# Redesigning a nanobody against a Neptuniibacter STAS domain protein

The target was a STAS domain-containing protein from unclassified Neptuniibacter.

Target sequence: MMDANSVLAMPEELSIANVTEWQQKLGNYLNSVDSVVLDGAQLSRVDTAALQLLTAFCLKAQNLQKSVEWKNPSDSLVKTACQLGLEKTLSLKND

Starting nanobody, numbered sequentially rather than by an antibody scheme: QVQLVESGGGLVQPGRSLRLSCAASGYTGSILGMAWYRQAPGKQRELVASILPLWPNDYADSVKGRFTISRDNGKNTVYLQMNSLKPEDTAVYYCNVNGPDYWGQGTQVTVSS

Folding the sequences together gives this model.
């Protein structure tokens, strides 16, 4: 039985090397929950492909009217998102 | 700074076609996702179609097979081809880029029986 409020733990590295695998994991997770909670405690290395994947995922969640929240986003993830103008899109902007 | 300009709306008879365009300008970041939403009088805004990297295009059930979203990456322009229009498609159509950040002002589509 899938917990509708489960947290998805992100990997230490998200990059071109694993975006295909993680697209499938994120897609499956999105279909199984009512709201998205991503745990970024381990996530320390991201590249452009990872940001494209995360952006597309967050937009897809928005299309399905599912909220997105982060637990423990790393400083490097937040800084990179801000430099690219994606902090609001990725739900990394503090209000 | 960022401007989204929708065009191509109008008044048409049922069964006809329209092609909407949305040009994005002044955006300095990466445009990764683009979408069309619509809002009919007295209703909430709903997703019509989206084009996202790494996923197939999404369409509302009510427009599948009739509408096609596409984009021109060289000009930061997204299109919505709307075929076999029905009176139920009457709405203001809005262009959206990268989710909550950027929306256009909308273009009216009216399908009159």
């Amino acid at each position: 039985m899938m917990d509708a409020n489960s947290v998805l733990a992100m990997p230490e590295e998200l990059s071109i090397a694993n975006v295909t695998e993680w697209q499938q994991k994120l897609g499956n997770y999105l279909n199984s929950v009512d709201s998205v909670v991503l745990d970024g405690a381990q996530l320390s290395r991201v590249d452009t492909a990872a940001l494209q994947l995360l952006t597309a995922f967050c937009l897809k969640a928005q299309n399905l009217q599912k909220s997105v929240e982060w637990k423990n986003p790393s400083d490097s993830l937040v800084k990179t998102a801000c430099q690219l103008g994606l902090e609001k899109t990725l739900s990394l902007k503090n209000d | 700074q960022v401007q989204l300009v929708e065009s191509g709306g109008g008044l048409v008879q049922p069964g006809r076609s329209l092609r909407l365009s949305c040009a994005a300008s002044g955006y300095t970041g990466s445009i990764l996702g683009m979408a069309w939403y619509r809002q009919a009088p007295g209703k909430q805004r709903e997703l019509v179609a989206s084009i996202l990297p790494l996923w197939p295009n999404d369409y509302a059930d009510s427009v599948k097979g009739r509408f096609t979203i596409s984009r021109d990456n060289g000009k930061n322009t997204v299109y919505l081809q709307m075929n076999s229009l029905k009176p139920e498609d009457t709405a203001v159509y809005y262009c959206n880029v990268n989710g909550p950040d950027y929306w256009g002002q909308g273009t009216q589509v009216t399908v009159s029986s």

All structures and outcomes below came from computation, and none was measured experimentally.

Variant 1. Leu54→Phe changed a CDR2 residue that touched target Leu53 and hydrogen-bonded through its backbone to target Gln23. Relative to the starting design, the predicted interaction was stronger. Phenylalanine kept both contacts and added target Gln52, probably because its ring covered more of the helical surface. This became the working design.

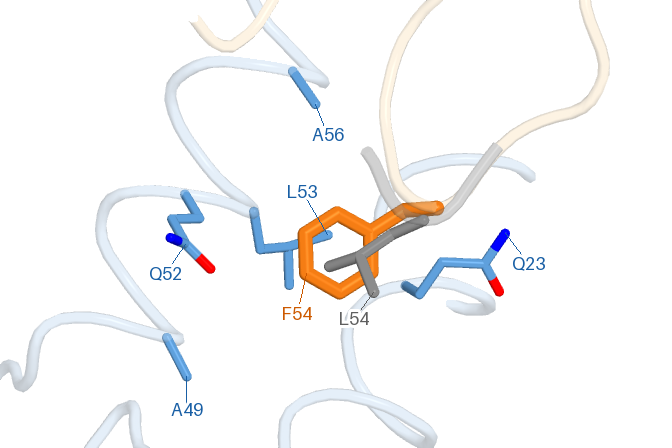
Leu54→Phe, with the old side chain gray, the new one orange, and target Gln23, Gln52 and Leu53 blue. Only one of the repeated predictions is pictured each time, with dashes for its possible hydrogen bonds; the text goes by what most predictions agree on, which may be fewer bonds.

Variant 2. Trp55→Phe/Pro56→Asp/Gly99→Arg replaced a tryptophan lying against target Gln23, Leu53, Ala56, Phe57 and Lys60, a proline without a steady partner, and a glycine grazing target Leu59 and Gln62. With these applied, predicted binding was maintained. Phe55 lost only target Gln23, the Asp56 backbone bonded to target Lys60, and Arg99 bonded to the backbone of target Gly85. Binder Asn98 lost its bond to target Thr89, so gains and losses may have cancelled. Nothing was kept.

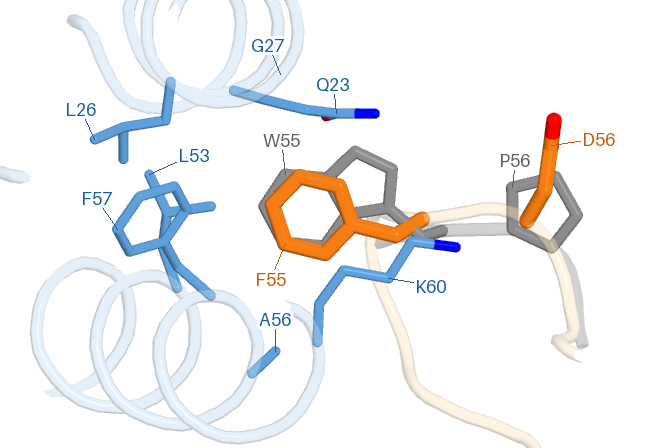
Trp55→Phe/Pro56→Asp beside target Leu53, Phe57 and Lys60.

Variant 3. Leu32→Ala/Gly33→Pro/Pro100→Leu altered a leucine resting on target Gln52 and Thr55, and two residues brushing target Leu59 and Gln62, respectively. The variant was predicted to bind much like the working design and was set aside. Ala32 lost contact, but Pro33 met target Thr55 and Leu59, perhaps compensating.

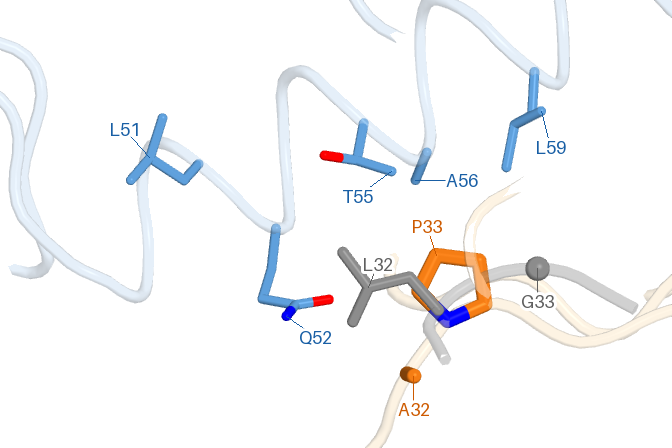
Leu32→Ala/Gly33→Pro near target Gln52, Thr55 and Leu59.

Variant 4. Trp55→Phe/Asn57→Asp/Pro100→Glu changed the tryptophan spanning target Gln23 and Lys60, an asparagine with no lasting contact, and the proline near target Gln62. The prediction classed this as affinity-enhancing. Phe55 retained the tryptophan's partners except target Lys60, Glu100 hydrogen-bonded to target Thr89, and the Gly99 backbone bonded to target Gln62. Asp57 had no steady partner. The new CDR3 bonds may have helped, though no change was isolated. All three were carried forward.

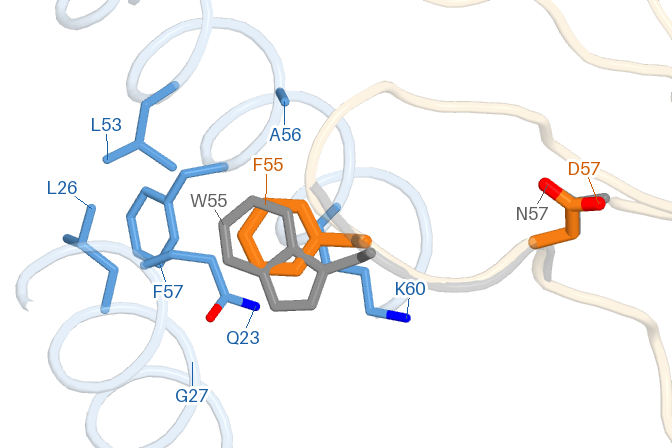
Trp55→Phe/Asn57→Asp with target Gln23, Leu53, Ala56 and Phe57.

Variant 5. Pro53→Ile replaced a CDR2 residue seated on target Ala56. In the model, it performed like the working design and was not adopted. Isoleucine only skimmed target Gln52 and Ala56, suggesting that close packing here mattered little.

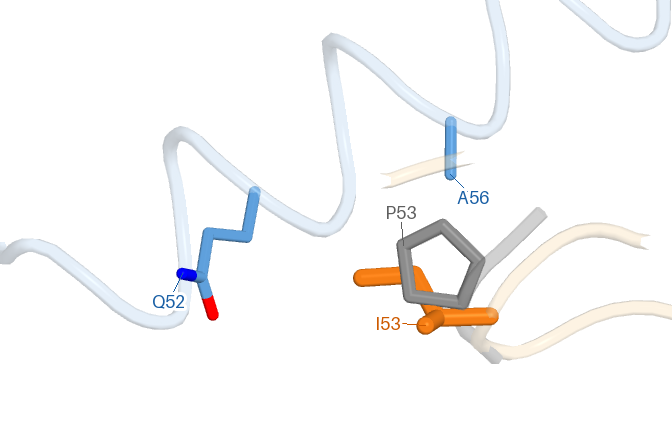
Pro53→Ile beside target Gln52 and Ala56.

Variant 6. Leu52→His changed the CDR2 leucine lying across target Leu59 and Lys60. Against the working design, the computed interaction was far weaker, so leucine stayed. Histidine touched target Ala56 and Lys60 but lost Leu59. A polar ring probably suited the greasy surface of a leucine and a lysine's carbon chain poorly.

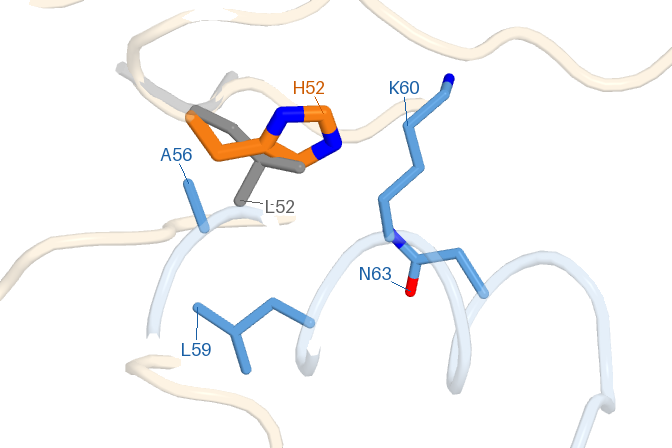
Leu52→His facing target Ala56, Leu59 and Lys60.

Variant 7. Leu32→Met/Leu52→Thr/Gly99→Ala altered one leucine touching target Gln52, Thr55 and Leu86, another on target Leu59 and Lys60, and the glycine bonded to target Gln62. With these changes, expected binding was reduced, and none was retained. Met32 shifted to target Thr55, Ala56 and Leu59, Thr52 held only target Lys60, and Ala99 touched target Gln62 without the bond. Binder Ser50 also lost its bond to target Asn63. Lost packing and lost bonds could both have contributed.

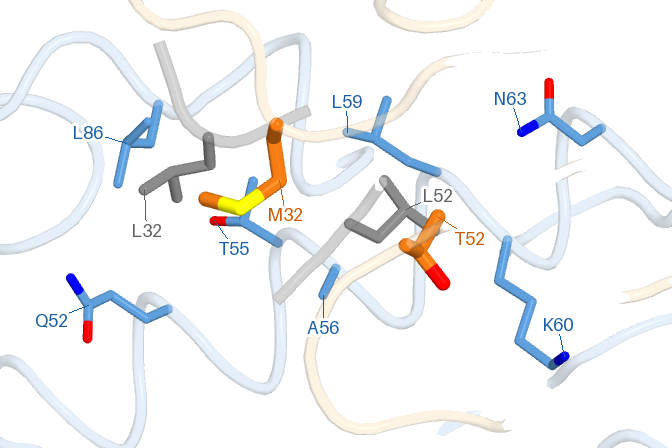
Leu32→Met/Leu52→Thr with target Thr55, Leu59 and Lys60.

Variant 8. Leu52→Tyr/Asn98→Tyr/Glu100→Ser replaced the leucine on target Leu59 and Lys60 and both CDR3 residues bonded to target Thr89. This binder was predicted to hold the target far more loosely and was discarded. Both tyrosines reached target Leu59 and bonded to Asn63, while Ser100 found no partner. The added rings apparently could not repay the lost bonds, or were too bulky.

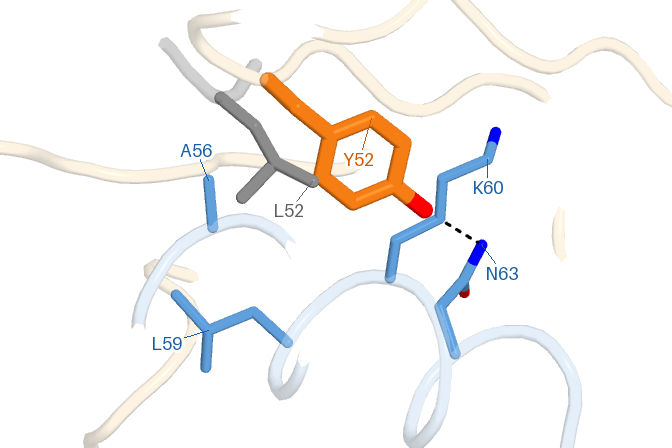
Leu52→Tyr near target Leu59, Lys60 and Asn63.

Variant 9. Leu52→Asn changed only the leucine on target Leu59 and Lys60. It was computed to be affinity-reducing and was dropped. Asparagine bonded to the backbone of target Ala56 but gave up the leucine's packing, suggesting that nonpolar contact was worth more here than a hydrogen bond.

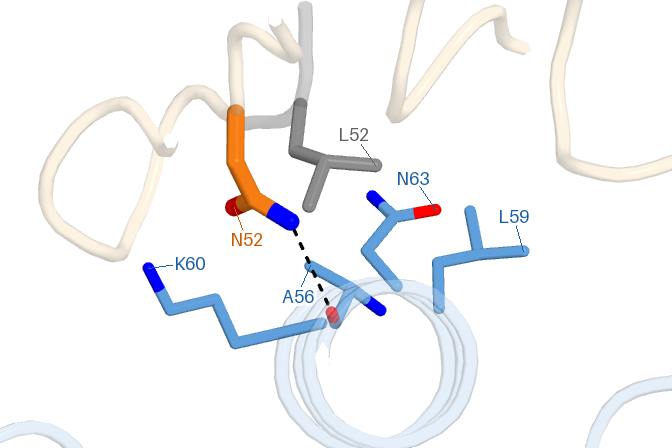
Leu52→Asn with target Ala56, Leu59 and Lys60.

Variant 10. Gly33→Glu added a CDR1 side chain where glycine scarcely reached target Leu59. Its predicted performance matched the working design, which stayed unchanged. Glutamate lay against target Leu59 and bonded to Asn63. However, binder Leu52 lost target Leu59 and binder Gly99 lost its bond, possibly offsetting the gain.

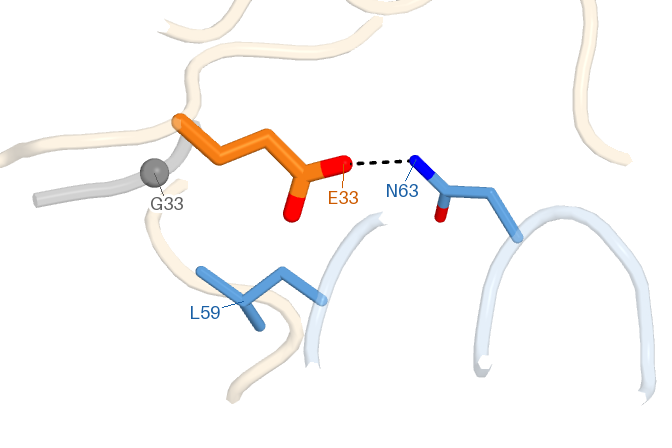
Gly33→Glu beside target Leu59 and Asn63.

Variant 11. Ser50→Gly/Pro56→Asp replaced a serine hydrogen-bonded to target Asn63 and a proline grazing target Lys60. Relative to the working design, the modelled interaction was stronger, and both changes were kept. Gly50 surrendered the bond, but binder Asp58 settled against target Asn63. The Asp56 backbone bonded to target Lys60, which binder Phe55 now also touched. Together, the changes may have let CDR2 sit closer to the helix.

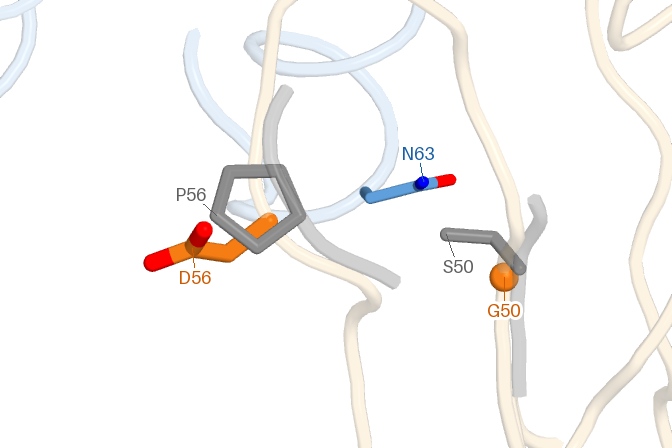
Ser50→Gly/Pro56→Asp with target Asn63.

Variant 12. Gly33→Gln again changed the glycine near target Leu59. With it applied, binding was predicted to hold steady, and glycine remained. Glutamine contacted target Leu59 and bonded to Asn63. The contacts did not explain why this brought no benefit.

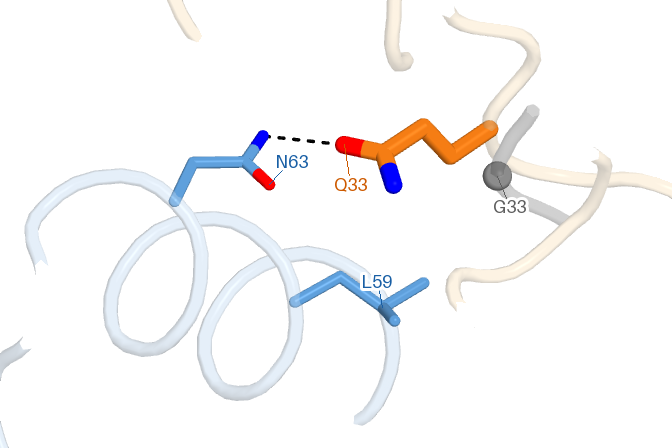
Gly33→Gln facing target Leu59 and Asn63.

Variant 13. Leu32→Ile/Gly50→Leu/Phe54→Ile altered the leucine on target Gln52 and Thr55, the glycine near target Asn63, and the ring covering target Val19, Gln23, Gln52 and Leu53. The variant was expected to bind far more loosely and was rejected. Ile32 added contacts, Leu50 reached target Leu59, and Ile54 lost only target Val19. These contacts hardly explained the large drop, though crowding at position 50 or losing the flat ring might have.

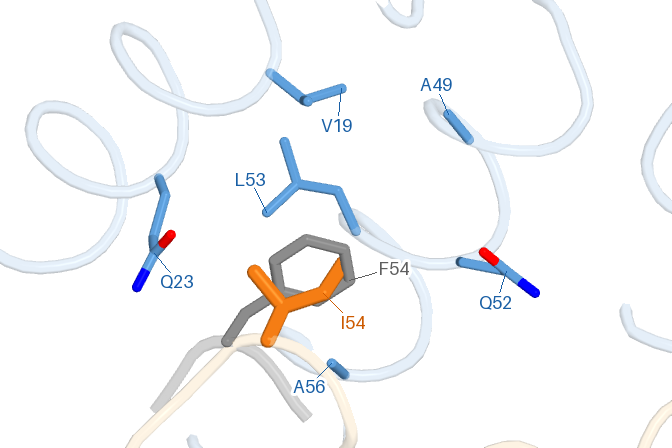
Phe54→Ile among target Val19, Gln23, Gln52 and Leu53.

Variant 14. Gly33→Gln/Pro53→Val/Gly99→Arg changed the glycine near target Leu59, the proline on target Ala56, and the glycine bonded to target Gln62. The calculation classed the set as affinity-enhancing, and it entered the working design. Arg99 lay along target Leu59 and Gln62 and bonded to Gln62 and Asn63. Binder Gln33 also bonded to target Asn63, Val53 made little contact, and Ser30 gained a bond to target Gln52. Arginine's carbon chain and hydrogen-donating tip plausibly suited this patch. In variant 2, however, it had bonded elsewhere without net gain, so any benefit probably depended on its neighbors.

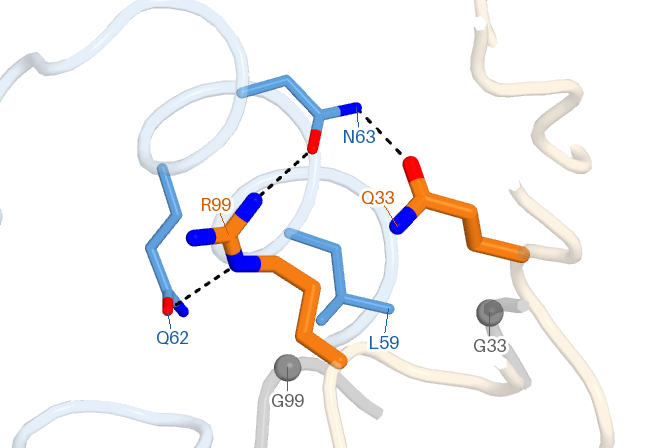
Gly33→Gln/Gly99→Arg with target Leu59, Gln62 and Asn63.

Variant 15. Leu32→Phe/Phe55→His replaced the leucine on target Gln52 and Thr55 and the ring against target Leu53, Ala56, Phe57 and Lys60. In the prediction it fell far short of the working design and was abandoned. The binder could not be placed reliably, leaving its contacts unknown. Extra bulk at 32 or polarity at 55 might have been responsible.

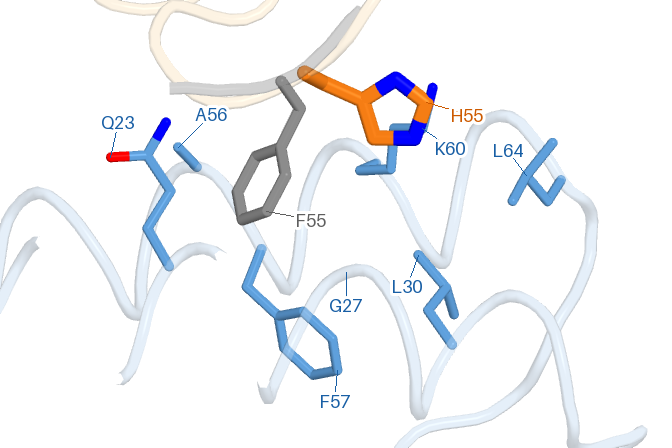
Phe55→His laid onto the earlier design's pose, near target Ala56, Phe57 and Lys60.

Variant 16. Gln33→Asp/Asp57→Thr changed the glutamine bonded to target Asn63 and an aspartate brushing target Lys60. Compared with the working design, the predicted interaction was far weaker, and neither change survived. The modelled arrangement was too uncertain to show why. Shorter reach at 33 and lost attraction to the lysine were both possibilities.

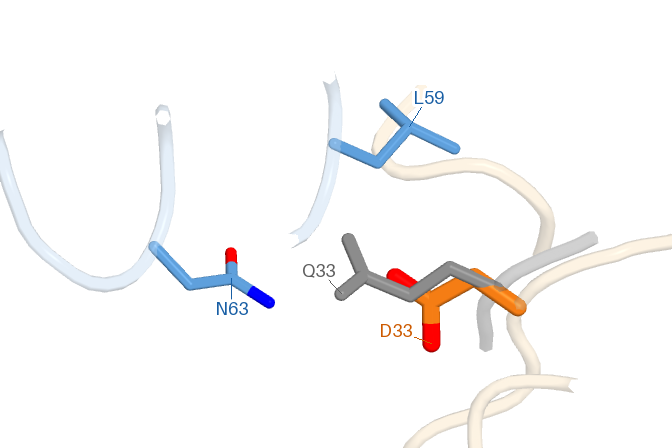
Gln33→Asp with target Leu59 and Asn63.

Variant 17. Phe55→Met/Asp56→Glu altered the ring on target Leu53, Ala56, Phe57 and Lys60, and the aspartate whose backbone bonded to that lysine. With both applied, computed binding was reduced, so they were left behind. Glu56 preserved the bond, but Met55 lost target Leu53. A flexible chain probably filled this hydrophobic patch less well than a ring.

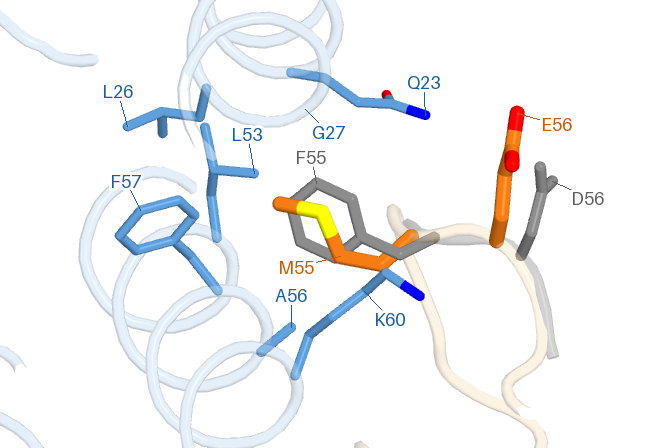
Phe55→Met/Asp56→Glu beside target Leu53, Phe57 and Lys60.

Variant 18. Phe54→Gly/Arg99→Gly changed the ring on target Gln23, Gln52, Leu53 and Ala56 and the arginine engaging target Leu59, Gln62 and Asn63. This binder was modelled as binding far more loosely and was not kept. Gly54 retained only its backbone bond, and Gly99 hardly reached target Leu59. Emptying two contact patches likely caused the decline, in unknown shares.

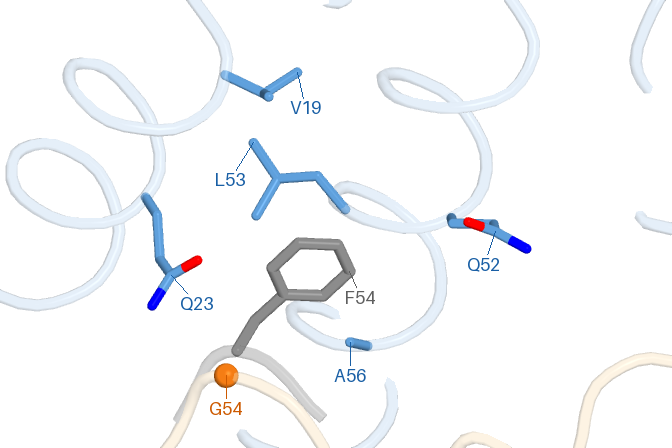
Phe54→Gly near target Gln23, Gln52 and Leu53.

Variant 19. Leu32→Thr/Arg99→Tyr replaced the leucine on target Gln52 and Thr55 and the arginine bonded to target Gln62 and Asn63. It was predicted to underperform the working design by a wide margin and was set aside. Thr32 moved onto target Thr55, Ala56 and Leu59, while Tyr99 touched target Leu59 and Asn63 without bonding. Binder Ser30 and Gln33 also lost their hydrogen bonds, suggesting that packing could not replace this polar network.

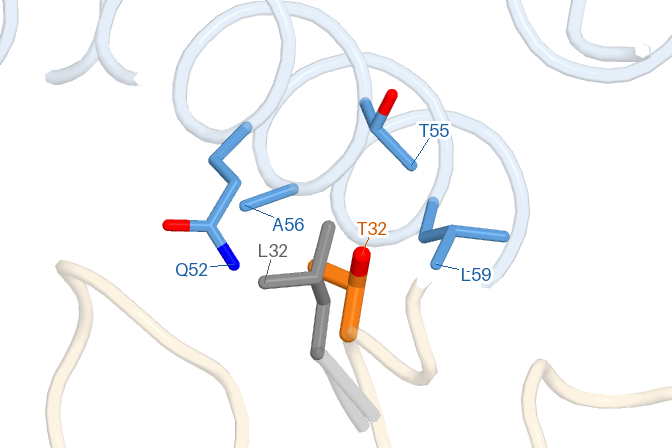
Leu32→Thr with target Gln52, Thr55, Ala56 and Leu59.

The best design overall was variant 14, carrying Gly33→Gln/Ser50→Gly/Pro53→Val/Leu54→Phe/Trp55→Phe/Pro56→Asp/Asn57→Asp/Gly99→Arg/Pro100→Glu. Its interface was modelled with confidence, and it was predicted to bind far better than the starting nanobody.

Final sequence: QVQLVESGGGLVQPGRSLRLSCAASGYTGSILQMAWYRQAPGKQRELVAGILVFFDDDYADSVKGRFTISRDNGKNTVYLQMNSLKPEDTAVYYCNVNREDYWGQGTQVTVSS

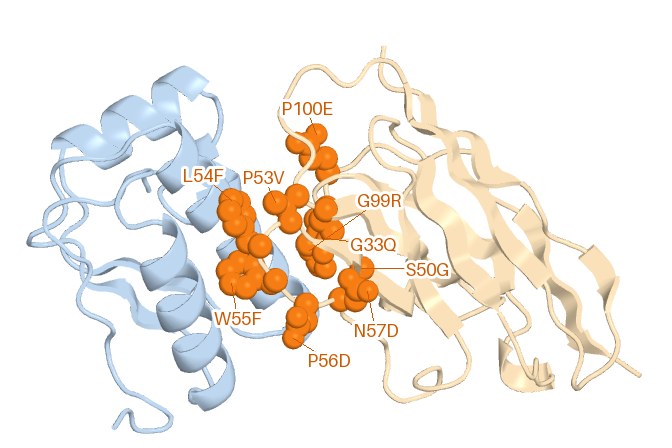
The final complex, with the target pale blue, the binder pale orange, and side chains differing from the start as orange spheres.

Against this target, the predictions favored a hydrophobic CDR2 core on the helices: binder Leu52 across target Leu59 and Lys60, Phe54 between target Gln23, Gln52 and Leu53, and a large aromatic such as Phe55 against target Ala56 and Phe57. Binder Leu32 extended this packing to target Thr55.

Around that core, they favored polar partners: binder Gln33 and Arg99 together at target Gln62 and Asn63, and the Asp58 salt bridge and Asp56 backbone bond at target Lys60. Binder position 53 tolerated other nonpolar residues. The predictions argued against polar replacements for Leu52 and, on evidence from combined changes only, against bulk at 50, nonaromatic residues at 54, histidine or methionine at 55, and removing Arg99 once its network had formed.